Target, eukaryotic translation initiation factor 4 gamma 3-like isoform X1 from Alosa sapidissima (possibly a single domain): MFHRVMKKLRQISIHSELHLRAVVEMVTERAIAEPKFSKVYADLCCCMKGLKVPMAEKRGTTLNFQKLLLNCCKMEFERAVEQVEERQIEDRQRHLEEGLEKTCVEVQQRSLGIFKFIGELFKLKMVSEGIIHDCIVRLLKKSKSLRLKSTSTGHFNPLWSLCVLLCTTGKDLDFERAKPRMDQYFNQMKNPPTGFISCCRMWLI

Starting nanobody, numbered sequentially rather than by an antibody scheme: QVQLQESGGGLVQAGGSLRLSCAVSGITSSSYYAYWYRQAPGKQRELVAIILSPSLKFYADSAKGRFTISRDNTKNTVYLQMDNLKPEDTAVYYCNAEDEDDEYWGQGTQVTVSS

Co-folded model of the target and the binder:
């Protein structure tokens, strides 16, 4: 449904900062919620990457679609990852244990969705390799942080999001440049998720 | 079975106003996005307005500032308020709705703007 809406939006001239922001936020949310259409949404974003509008508050400065999209993706990544610990604290009461499990599953699903979308955007050169490396580093840091707390949810593992990101980017990522960092992490990993190393070898090695 | 039925077209003098209505049946008001298209004689059908939510509406440059798309979910009806009409707005206007599965079209309503 929404991917057909995006095709119609291309027929309409977008001239306001408010409308451009609204389109970017909707595309990002839909790509997260519907990962099976993630490539379609990324392709549509690529078709709109040259859109620019004047900024309402900064004269002589333009706001472009691609910069807004990257900022929105960054915000969604940070929200999804950072909210896991906050929701776990809020849901620790006995009466909310079912709510805790649902919350962790939802956060994991959204995390998989955003990293698949970022990977598709990278393949279209909408996202820089530097941003992909930042995502890898943050996912590795989050995985270490969660393991050090000795709390296990079983339903959230940042390494599955890393697997999705690496599988989606495939050979388009400069593997030689990333390899020393990945080797270092694998050497320090005590209990990798079942199938993680095999998944990464299949798509990267 | 989904049906869209436009009404409210007619003849109006330049500078006048018309309100088009599109009665939607066969789908619930929360399950579709709505659009208005128009087709002038000898031209291709063109998108005029989009409504995705009460606060998220888009317009073609030719309609911006003069046309307003809206909807009434209790009546399952989509509207196009057209103000300050010009002879170049003369066209058949079509209601279009899109749900998860498919895209639906009305039969069209004629709008004629005389100078």
């Amino acid at each position: 449904m929404f991917h057909r809406v995006m095709k119609k939006l291309r027929q309409i001239s977008i001239h306001s900062e408010l409308h451009l922001r609204a389109v970017v936020e909707m595309v990002t949310e839909r790509a997260i919620a519907e990962p099976k259409f993630s490539k379609v949404y990324a392709d549509l974003c690529c078709c709109m990457k040259g859109l620019k509008v004047p900024m309402a508050e900064k004269r002589g400065t333009t706001l472009n679609f691609q910069k807004l999209l990257l900022n929105c993706c960054k915000m969604e990544f940070e929200r999804a990852v950072e909210q896991v610990e906050e929701r776990q604290i809020e849901d620790r009461q006995r009466h909310l244990e079912e709510g805790l499990e649902k919350t962790c599953v939802e956060v994991q699903q959204r995390s998989l969705g955003i990293f698949k979308f970022i990977g598709e955007l990278f393949k279209l050169k909408m996202v820089s390799e530097g941003i992909i490396h930042d995502c890898i580093v943050r996912l590795l840091k989050k995985s270490k942080s969660l393991r050090l707390k000795s709390t296990s949810t079983g339903h959230f593992n940042p390494l599955w999001s890393l697997c999705v990101l690496l599988c989606t980017t495939g050979k388009d990522l400069d593997f030689e440049r990333a390899k020393p960092r990945m080797d270092q992490y694998f050497n320090q990993m005590k209990n990798p998720p079942t199938g993680f190393i095999s998944c990464c070898r299949m798509w990267l090695i | 079975q989904v049906q869209l039925q436009e009404s409210g077209g007619g003849l109006v003098q330049a500078g006048g106003s018309l309100r088009l209505s599109c009665a939607v049946s066969g789908i619930t008001s929360s399950s579709y996005y709505a659009y208005w298209y128009r087709q002038a004689p000898g031209k291709q059908r063109e998108l005029v307005a989009i409504i995705l939510s009460p606060s998220l509406k888009f317009y073609a440059d030719s309609a911006k500032g003069r046309f307003t798309i809206s909807r009434d979910n209790t009546k399952n009806t989509v509207y196009l308020q057209m103000d300050n009409l010009k002879p170049e707005d003369t066209a058949v206007y079509y209601c279009n709705a899109e749900d998860e599965d498919d895209e639906y079209w009305g039969q069209g309503t004629q709008v004629t703007v005389s100078s």

All structures and binding outcomes here were computed, and none was measured.

## Round 1: Phe58 and Asn96

The nanobody received leucine in place of Phe58 (CDR2) and arginine in place of Asn96 (CDR3). Phe58 had rested against the target's Leu9, His19 and Val23, while Asn96 hydrogen-bonded to its Lys8. Predicted affinity fell, so the starting design remained the parent. No reliable binding arrangement emerged. Leucine may have underfilled a hydrophobic patch, or arginine may have been repelled by Lys8.

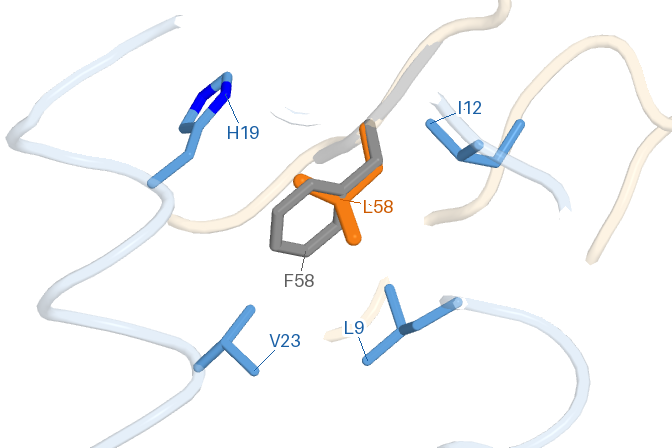
Leucine in place of Phe58, overlaid on the parent's pose, with the old side chain gray, the new one orange and target Leu9, Ile12, His19 and Val23 blue. The close-ups each come from a single predicted structure, whose polar contacts are dashed; only those that persist from model to model count as bonds in the text.

## Round 2: Leu52 and Asp102

Next came arginine in place of Leu52, a CDR2 residue touching the target's Val5 and Met26, and glycine in place of Asp102, which only grazed target Arg4 from CDR3. Predicted affinity dropped, and the variant could not be placed with confidence. Burying a charge among nonpolar side chains is costly, making arginine the likelier culprit.

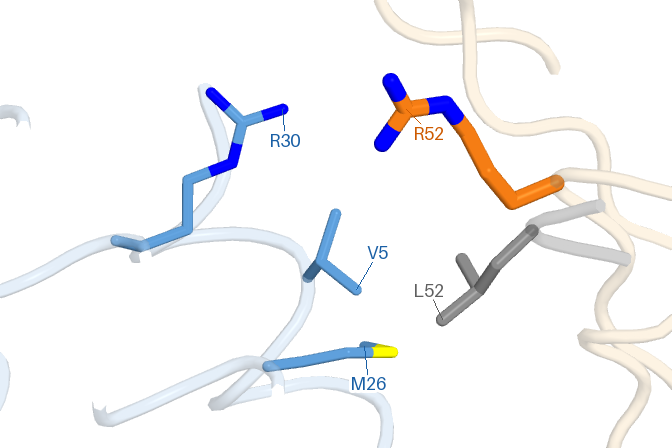
Arginine in place of Leu52, overlaid near target Val5, Met26 and Arg30.

## Round 3: Tyr33 and Phe58

This round put arginine in place of Tyr33 (CDR1) and serine in place of Phe58. Tyr33 had covered the target's Met1 and Val5, and Phe58 its Leu9, His19 and Val23. The result was a fall in predicted affinity, with no dependable pose. Both changes removed a ring from a largely hydrophobic contact, so either could have been responsible.

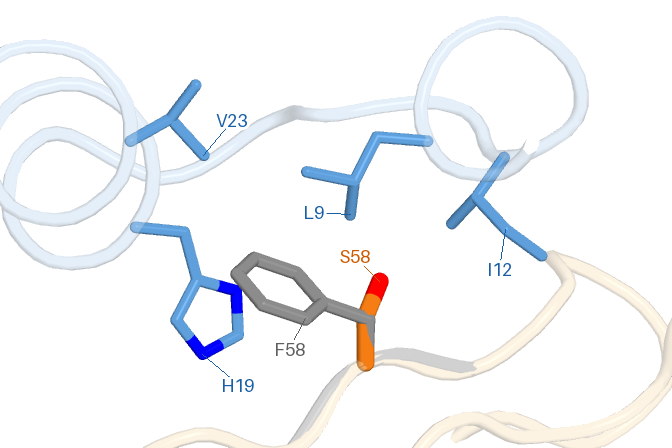
Serine in place of Phe58, overlaid near target Leu9, Ile12, His19 and Val23.

## Round 4: Ser53 and Tyr59

CDR2 took phenylalanine in place of Ser53, which had no lasting contact, and leucine in place of Tyr59, which brushed the target's Ile12 and Ser13. Predicted affinity rose, and this variant became the parent.

Phe53 reached target Phe37, while Leu59 stayed peripheral. The binder's Leu56 also picked up target Val27, although Asp99 and Glu100 lost their backbone hydrogen bonds to target Arg4. Added hydrophobic contact plausibly outweighed that loss, but neither change was tested alone.

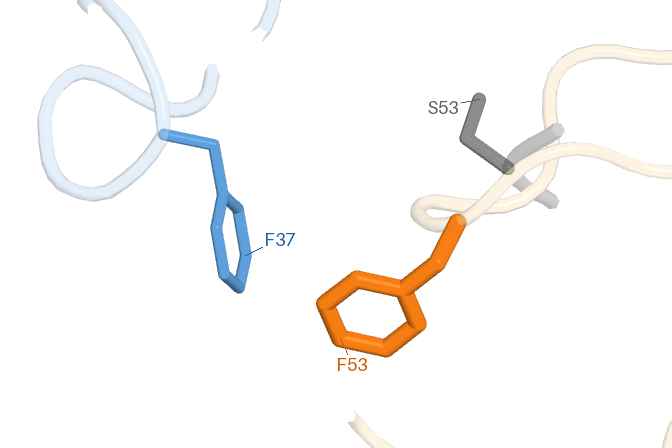
Phenylalanine in place of Ser53 beside target Phe37, with the old binder overlaid on the new pose.

## Round 5: Leu59 and Glu98

The changes were tyrosine in place of Leu59, restoring the original residue, and tyrosine in place of Glu98 (CDR3). Leu59 had skimmed the target's Ile12, whereas Glu98 lay against its Arg4 and formed a salt bridge with Lys8. Predicted affinity fell sharply, and the placement became uncertain. Since the starting design had accommodated Tyr59, losing the acid beside those basic residues seemed the better explanation.

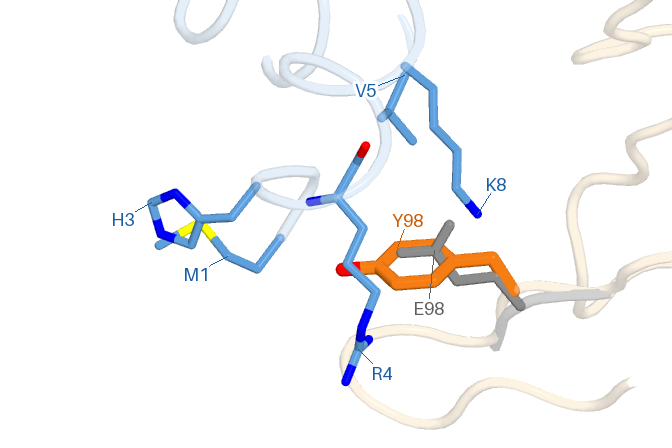
Tyrosine in place of Glu98, overlaid near target Met1, Arg4, Val5 and Lys8.

## Round 6: Leu52 and Pro54

Arginine in place of Leu52 was paired with phenylalanine in place of Pro54. In the parent, Leu52 touched the target's Val5 and Leu44, and Pro54 its Phe37 and Tyr41. A steep fall in predicted affinity followed, without a trustworthy pose. Arginine again faced nonpolar neighbors, and removing proline may also have loosened the CDR2 turn.

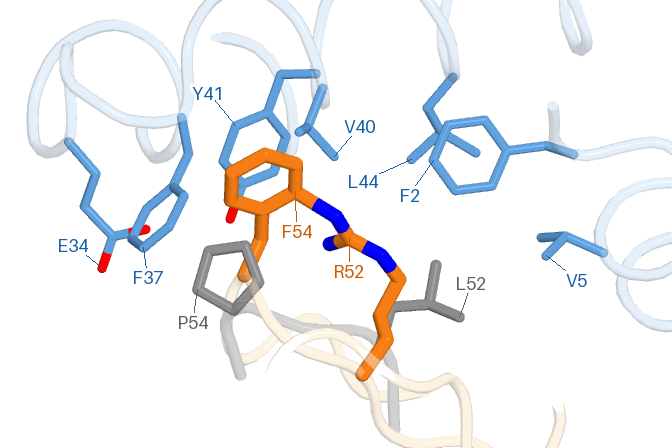
Phenylalanine in place of Pro54 and arginine in place of Leu52, overlaid near target Val5, Phe37, Tyr41 and Leu44.

## Round 7: Leu52 and Glu103

This variant carried phenylalanine in place of Leu52, next to the target's Val5 and Leu44, and leucine in place of Glu103 (CDR3), which had leaned on target Arg4 and salt-bridged Lys8. Predicted affinity declined, and no convincing complex was modelled. Phenylalanine kept position 52 hydrophobic, so suspicion fell on the loss of Glu103's charge.

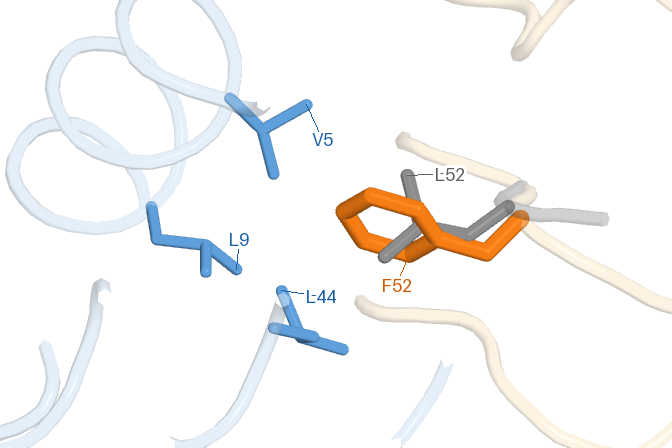
Phenylalanine in place of Leu52, overlaid near target Val5, Leu9 and Leu44.

## Round 8: Tyr35 and Ile50

The binder was given tryptophan in place of Tyr35 (CDR1) and phenylalanine in place of Ile50 (CDR2). Both old residues had pressed against the target's Lys8, with Ile50 also meeting Leu9 and Ile12. Predicted affinity plunged, leaving the pose unresolved. Enlarging both side chains probably crowded the same stretch of target helix.

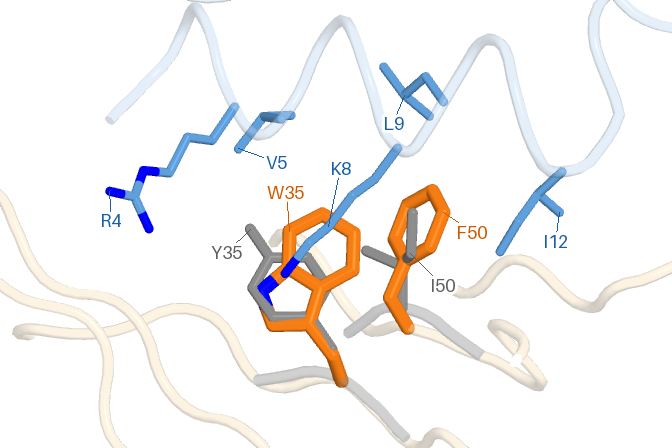
Phenylalanine in place of Ile50 and tryptophan in place of Tyr35, with target Val5, Lys8, Leu9 and Ile12.

## Round 9: Ile50 and Phe58

Here the changes were valine in place of Ile50 and tyrosine in place of Phe58. Ile50 had contacted the target's Lys8, Leu9 and Ile12, and Phe58 its Leu9, Val23 and Met26. Predicted affinity went down, with no credible placement. Even these conservative swaps may have spoiled a close fit, valine by leaving a gap or tyrosine by burying a hydroxyl.

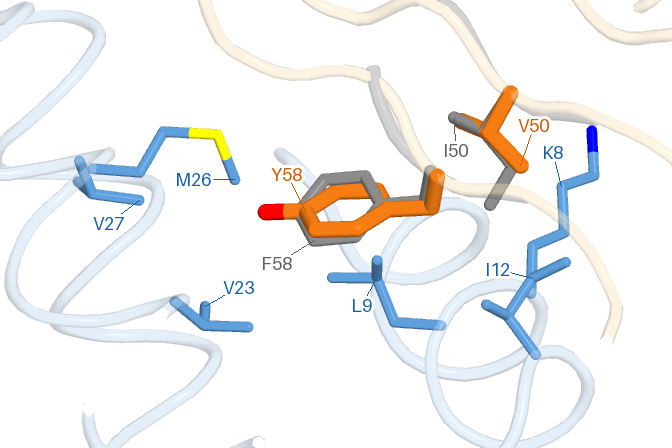
Tyrosine in place of Phe58 and valine in place of Ile50, overlaid near target Leu9, Ile12, Val23 and Met26.

## Round 10: Ser55 and Asp102

Aspartate in place of Ser55 (CDR2) came together with glycine in place of Asp102. The old residues had only fleeting contact, with the target's Arg30 and Arg4 respectively. Predicted affinity climbed, and both changes entered the parent.

Asp55 formed a salt bridge and a backbone hydrogen bond with Arg30, while Gly102 remained marginal. The new charge pair was the likeliest source of the gain. Glycine's acceptability here also strengthened the case against arginine in round 2.

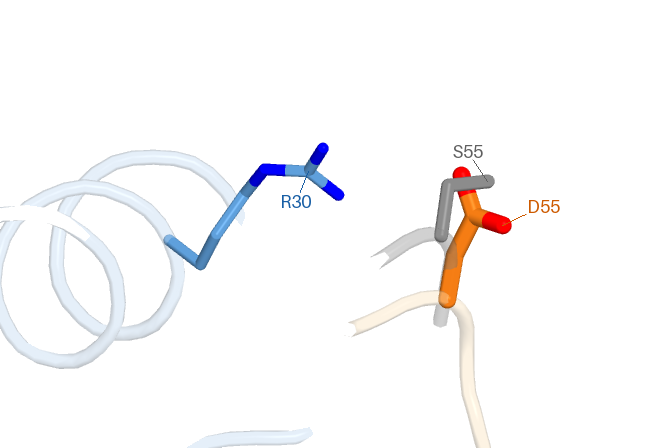
Aspartate in place of Ser55 beside target Arg30.

## Round 11: Tyr35 and Phe58

This round used glutamine in place of Tyr35, which lay along the target's Lys8, and histidine in place of Phe58, then nestled among target Leu9, Ile12, Val23 and Met26. Predicted affinity fell a long way, and no firm binding mode appeared. The more polar replacements were probably poor partners for that greasy patch and for the hydrocarbon stem of Lys8.

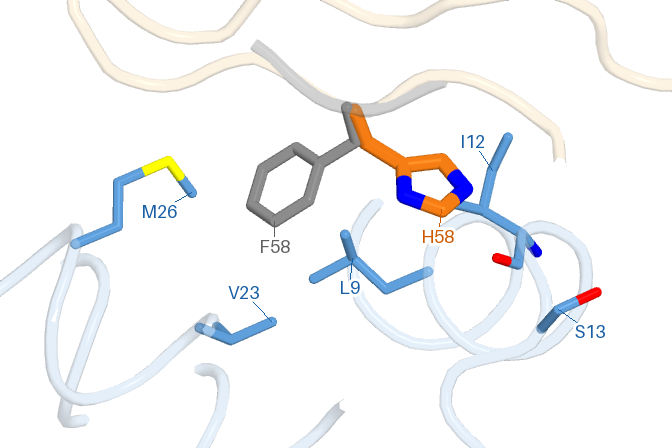
Histidine in place of Phe58, overlaid near target Leu9, Ile12, Val23 and Met26.

## Round 12: Leu52 and Glu98

Phenylalanine in place of Leu52 returned, now with aspartate in place of Glu98. In this parent, Leu52 touched the target's Val5, and Glu98 salt-bridged its Arg4 and Lys8. A rise in predicted affinity made the variant the next parent.

Phe52 spanned target Val5, Leu9 and Leu44, and Asp98 preserved the salt bridges. Nearby, the binder's Phe53 traded target Phe37 for Arg30 and Leu44, Pro54 left target Tyr41, and framework Leu47 gained target Gln11. The larger ring may have filled the hydrophobic surface better, though aspartate could have contributed too. Unlike round 7, this pairing retained the acid at 103.

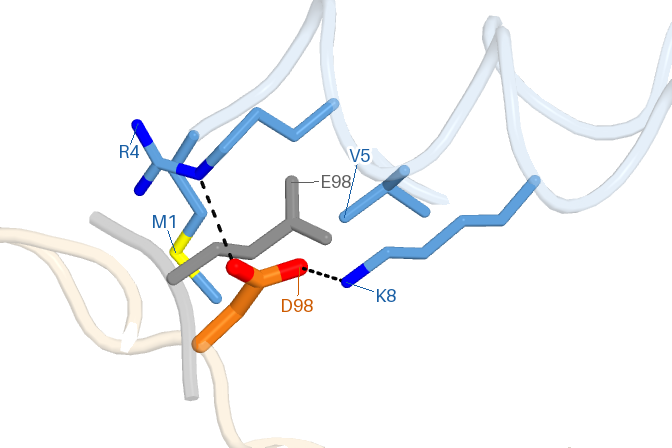
Aspartate in place of Glu98, with target Met1, Arg4, Val5 and Lys8.

## Round 13: Phe52 and Asp55

The next pair was tryptophan in place of Phe52 and isoleucine in place of Asp55. Phe52 had sat against the target's Val5, Leu9 and Leu44, while Asp55 touched its Met26 and paired with Arg30. Predicted affinity dropped heavily, and the complex could not be modelled reliably. Tryptophan may have been too bulky, and isoleucine could not supply the salt bridge.

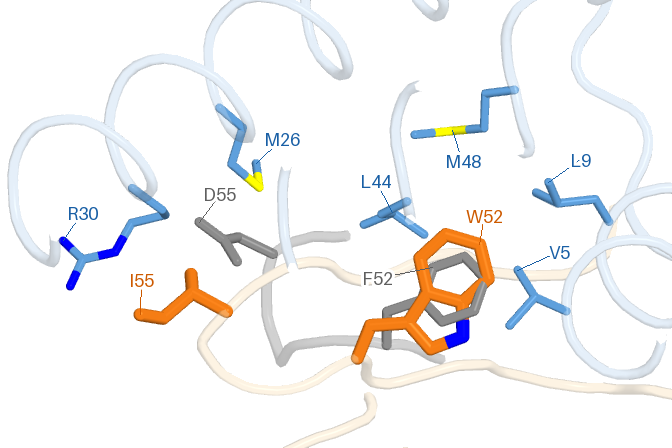
Tryptophan in place of Phe52 and isoleucine in place of Asp55, with target Val5, Leu9, Met26, Arg30 and Leu44.

## Round 14: Tyr33 and Phe52

Tryptophan in place of Tyr33 accompanied asparagine in place of Phe52. Both old rings had met the target's Val5 and Leu44, with Tyr33 also reaching Met1 and Phe52 reaching Leu9. The fall in predicted affinity was large.

Trp33 covered Val5, Leu9 and Leu44 but gave up Met1, and Asn52 hardly reached Leu44. The binder's Phe53 also shifted from target Arg30 and Tyr41 back to Phe37. Apparently, a bigger neighbor could not make up for a small polar residue at 52.

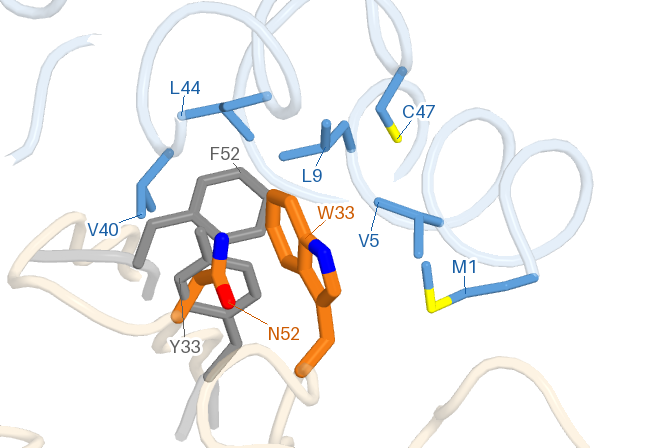
Tryptophan in place of Tyr33 and asparagine in place of Phe52, with target Met1, Val5, Leu9 and Leu44.

## Round 15: Asp98 and Glu100

CDR3 received tryptophan in place of Asp98, the salt-bridge partner of the target's Arg4 and Lys8, and leucine in place of Glu100, which scarcely met target Met1. Predicted affinity fell steeply. The nanobody adopted a different pose, with Trp98 on target Val40 and Leu100 on target His3 and Phe37. Together with round 5, this suggested that an acid at 98 helped hold the original orientation.

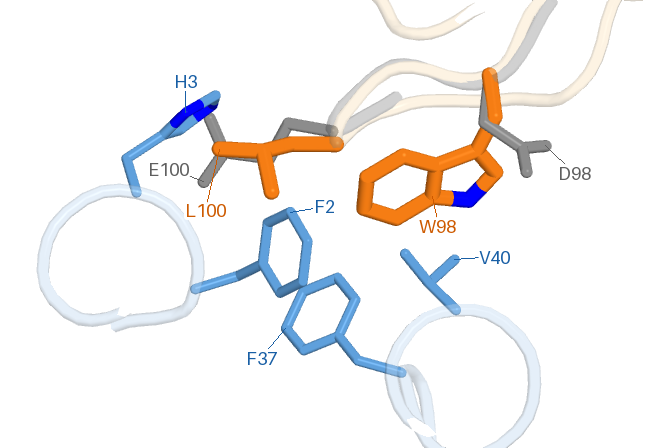
Tryptophan in place of Asp98 and leucine in place of Glu100 near target Phe2, His3, Phe37 and Val40, with the old binder overlaid on the new pose.

## Round 16: Tyr35 and Asp99

Tryptophan in place of Tyr35 was combined with leucine in place of Asp99. Tyr35 had flanked the target's Lys8, and Asp99 had a backbone hydrogen bond with its Arg4. Predicted affinity sank markedly, with no well-supported pose. As in round 8, tryptophan may have crowded Lys8, although removing an acid near Arg4 could also have mattered.

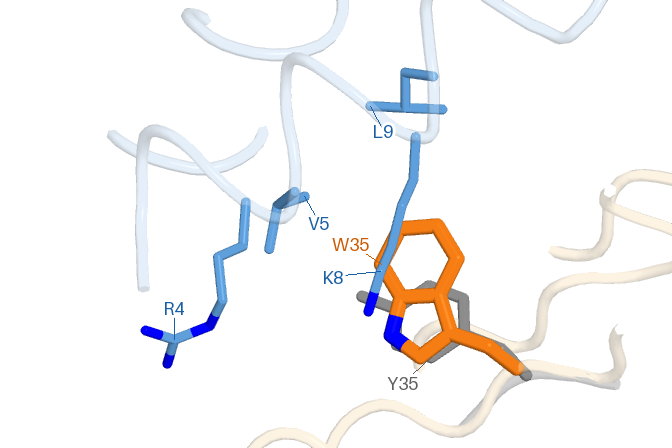
Tryptophan in place of Tyr35, overlaid near target Arg4, Val5, Lys8 and Leu9.

## Round 17: Leu56 and Leu59

This variant had tyrosine in place of Leu56, which sat against the target's Val23, Met26 and Val27, and phenylalanine in place of Leu59, at the fringe of target Ile12. Predicted affinity showed a large drop.

Tyr56 kept Met26, reached Ala22 and hydrogen-bonded to Glu25, but left the valines. Phe59 stayed peripheral. The binder's Tyr33 and Phe52 lost target Leu44, and Ile50 lost target Leu9. The new hydrogen bond seemingly did not repay the disturbed packing.

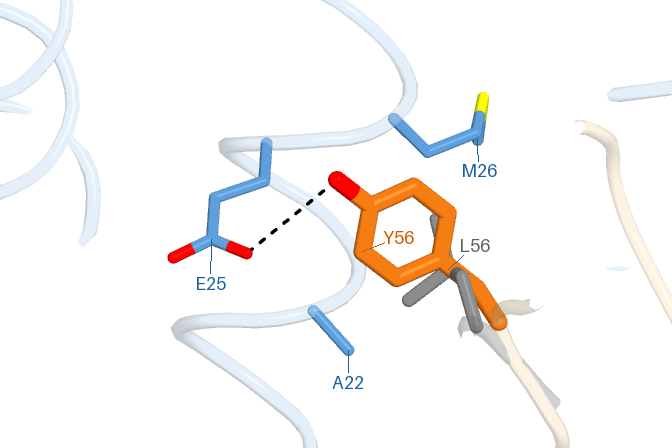
Tyrosine in place of Leu56 near target Ala22, Glu25 and Met26, with the old binder overlaid on the new pose.

## Round 18: Phe53 and Asp55

The changes were serine in place of Phe53 and threonine in place of Asp55. Phe53 had lain against the target's Arg30, Tyr41 and Leu44, while Asp55 touched its Met26 and salt-bridged Arg30. Predicted affinity fell substantially.

Neither new residue held a stable contact, and the binder's Tyr33, Ile50 and Phe58 lost target Leu44, Leu9 and Met48 respectively. Removing both ring and charge probably released this part of CDR2 and loosened its neighbors.

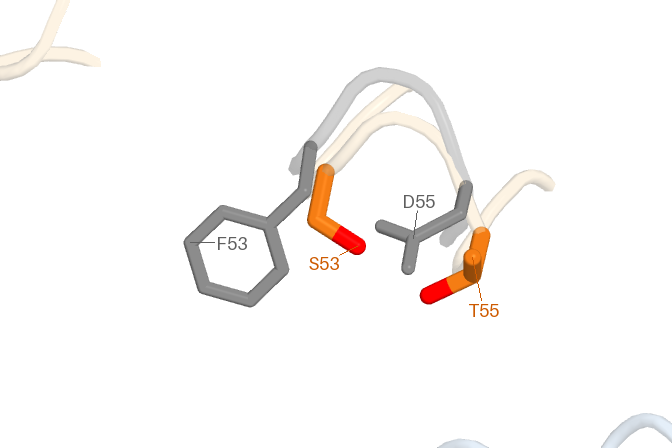
Serine in place of Phe53 and threonine in place of Asp55, with the old binder overlaid on the new pose and no target residue near enough to draw.

## The resulting design

The best design came from round 12 and carried Phe52, Phe53, Asp55, Leu59, Asp98 and Gly102. Its predicted affinity was far above that of the start, with moderate confidence in the modelled interface.

Sequence: QVQLQESGGGLVQAGGSLRLSCAVSGITSSSYYAYWYRQAPGKQRELVAIIFFPDLKFLADSAKGRFTISRDNTKNTVYLQMDNLKPEDTAVYYCNADDEDGEYWGQGTQVTVSS

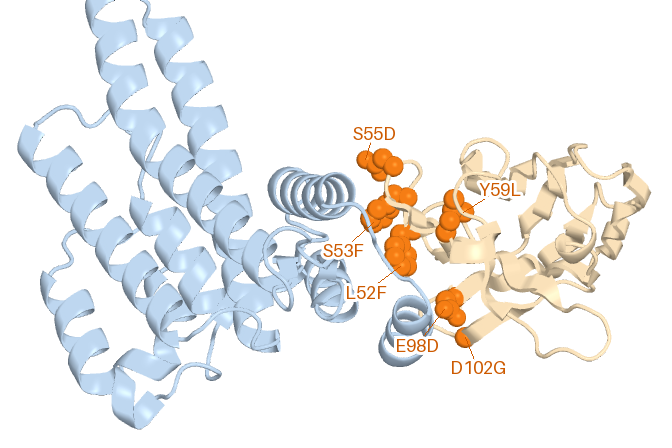
The whole complex, with the target pale blue, the nanobody pale orange and side chains that differ from the start as orange spheres.

## What the predictions favored

The target's hydrophobic helical face favored close-fitting nonpolar side chains, mostly from CDR2. The binder's Phe52 and Tyr33 covered target Val5 and Leu44, and Phe53 reached Arg30, Tyr41 and Leu44. Binder Ile50 and Phe58 shared target Leu9 and Ile12, with Phe58 extending to Val23 and Met48. Binder Leu56 suited target Val23, Met26 and Val27.

The target's basic residues favored acids: binder Asp55 for Arg30, and Asp98 and Glu103 for Arg4 and Lys8. Binder Tyr35, Leu47 and Asn96 also surrounded Lys8.

Changes always came in pairs, so individual preferences remained inferences. Still, the predictions argued against removing those acids, putting polar or charged residues at 52 or 58, or adding bulk at 35, 50 or 56. Position 52 accepted phenylalanine, but the variant with tryptophan there fared poorly, and every variant that replaced Phe58 had lower predicted affinity.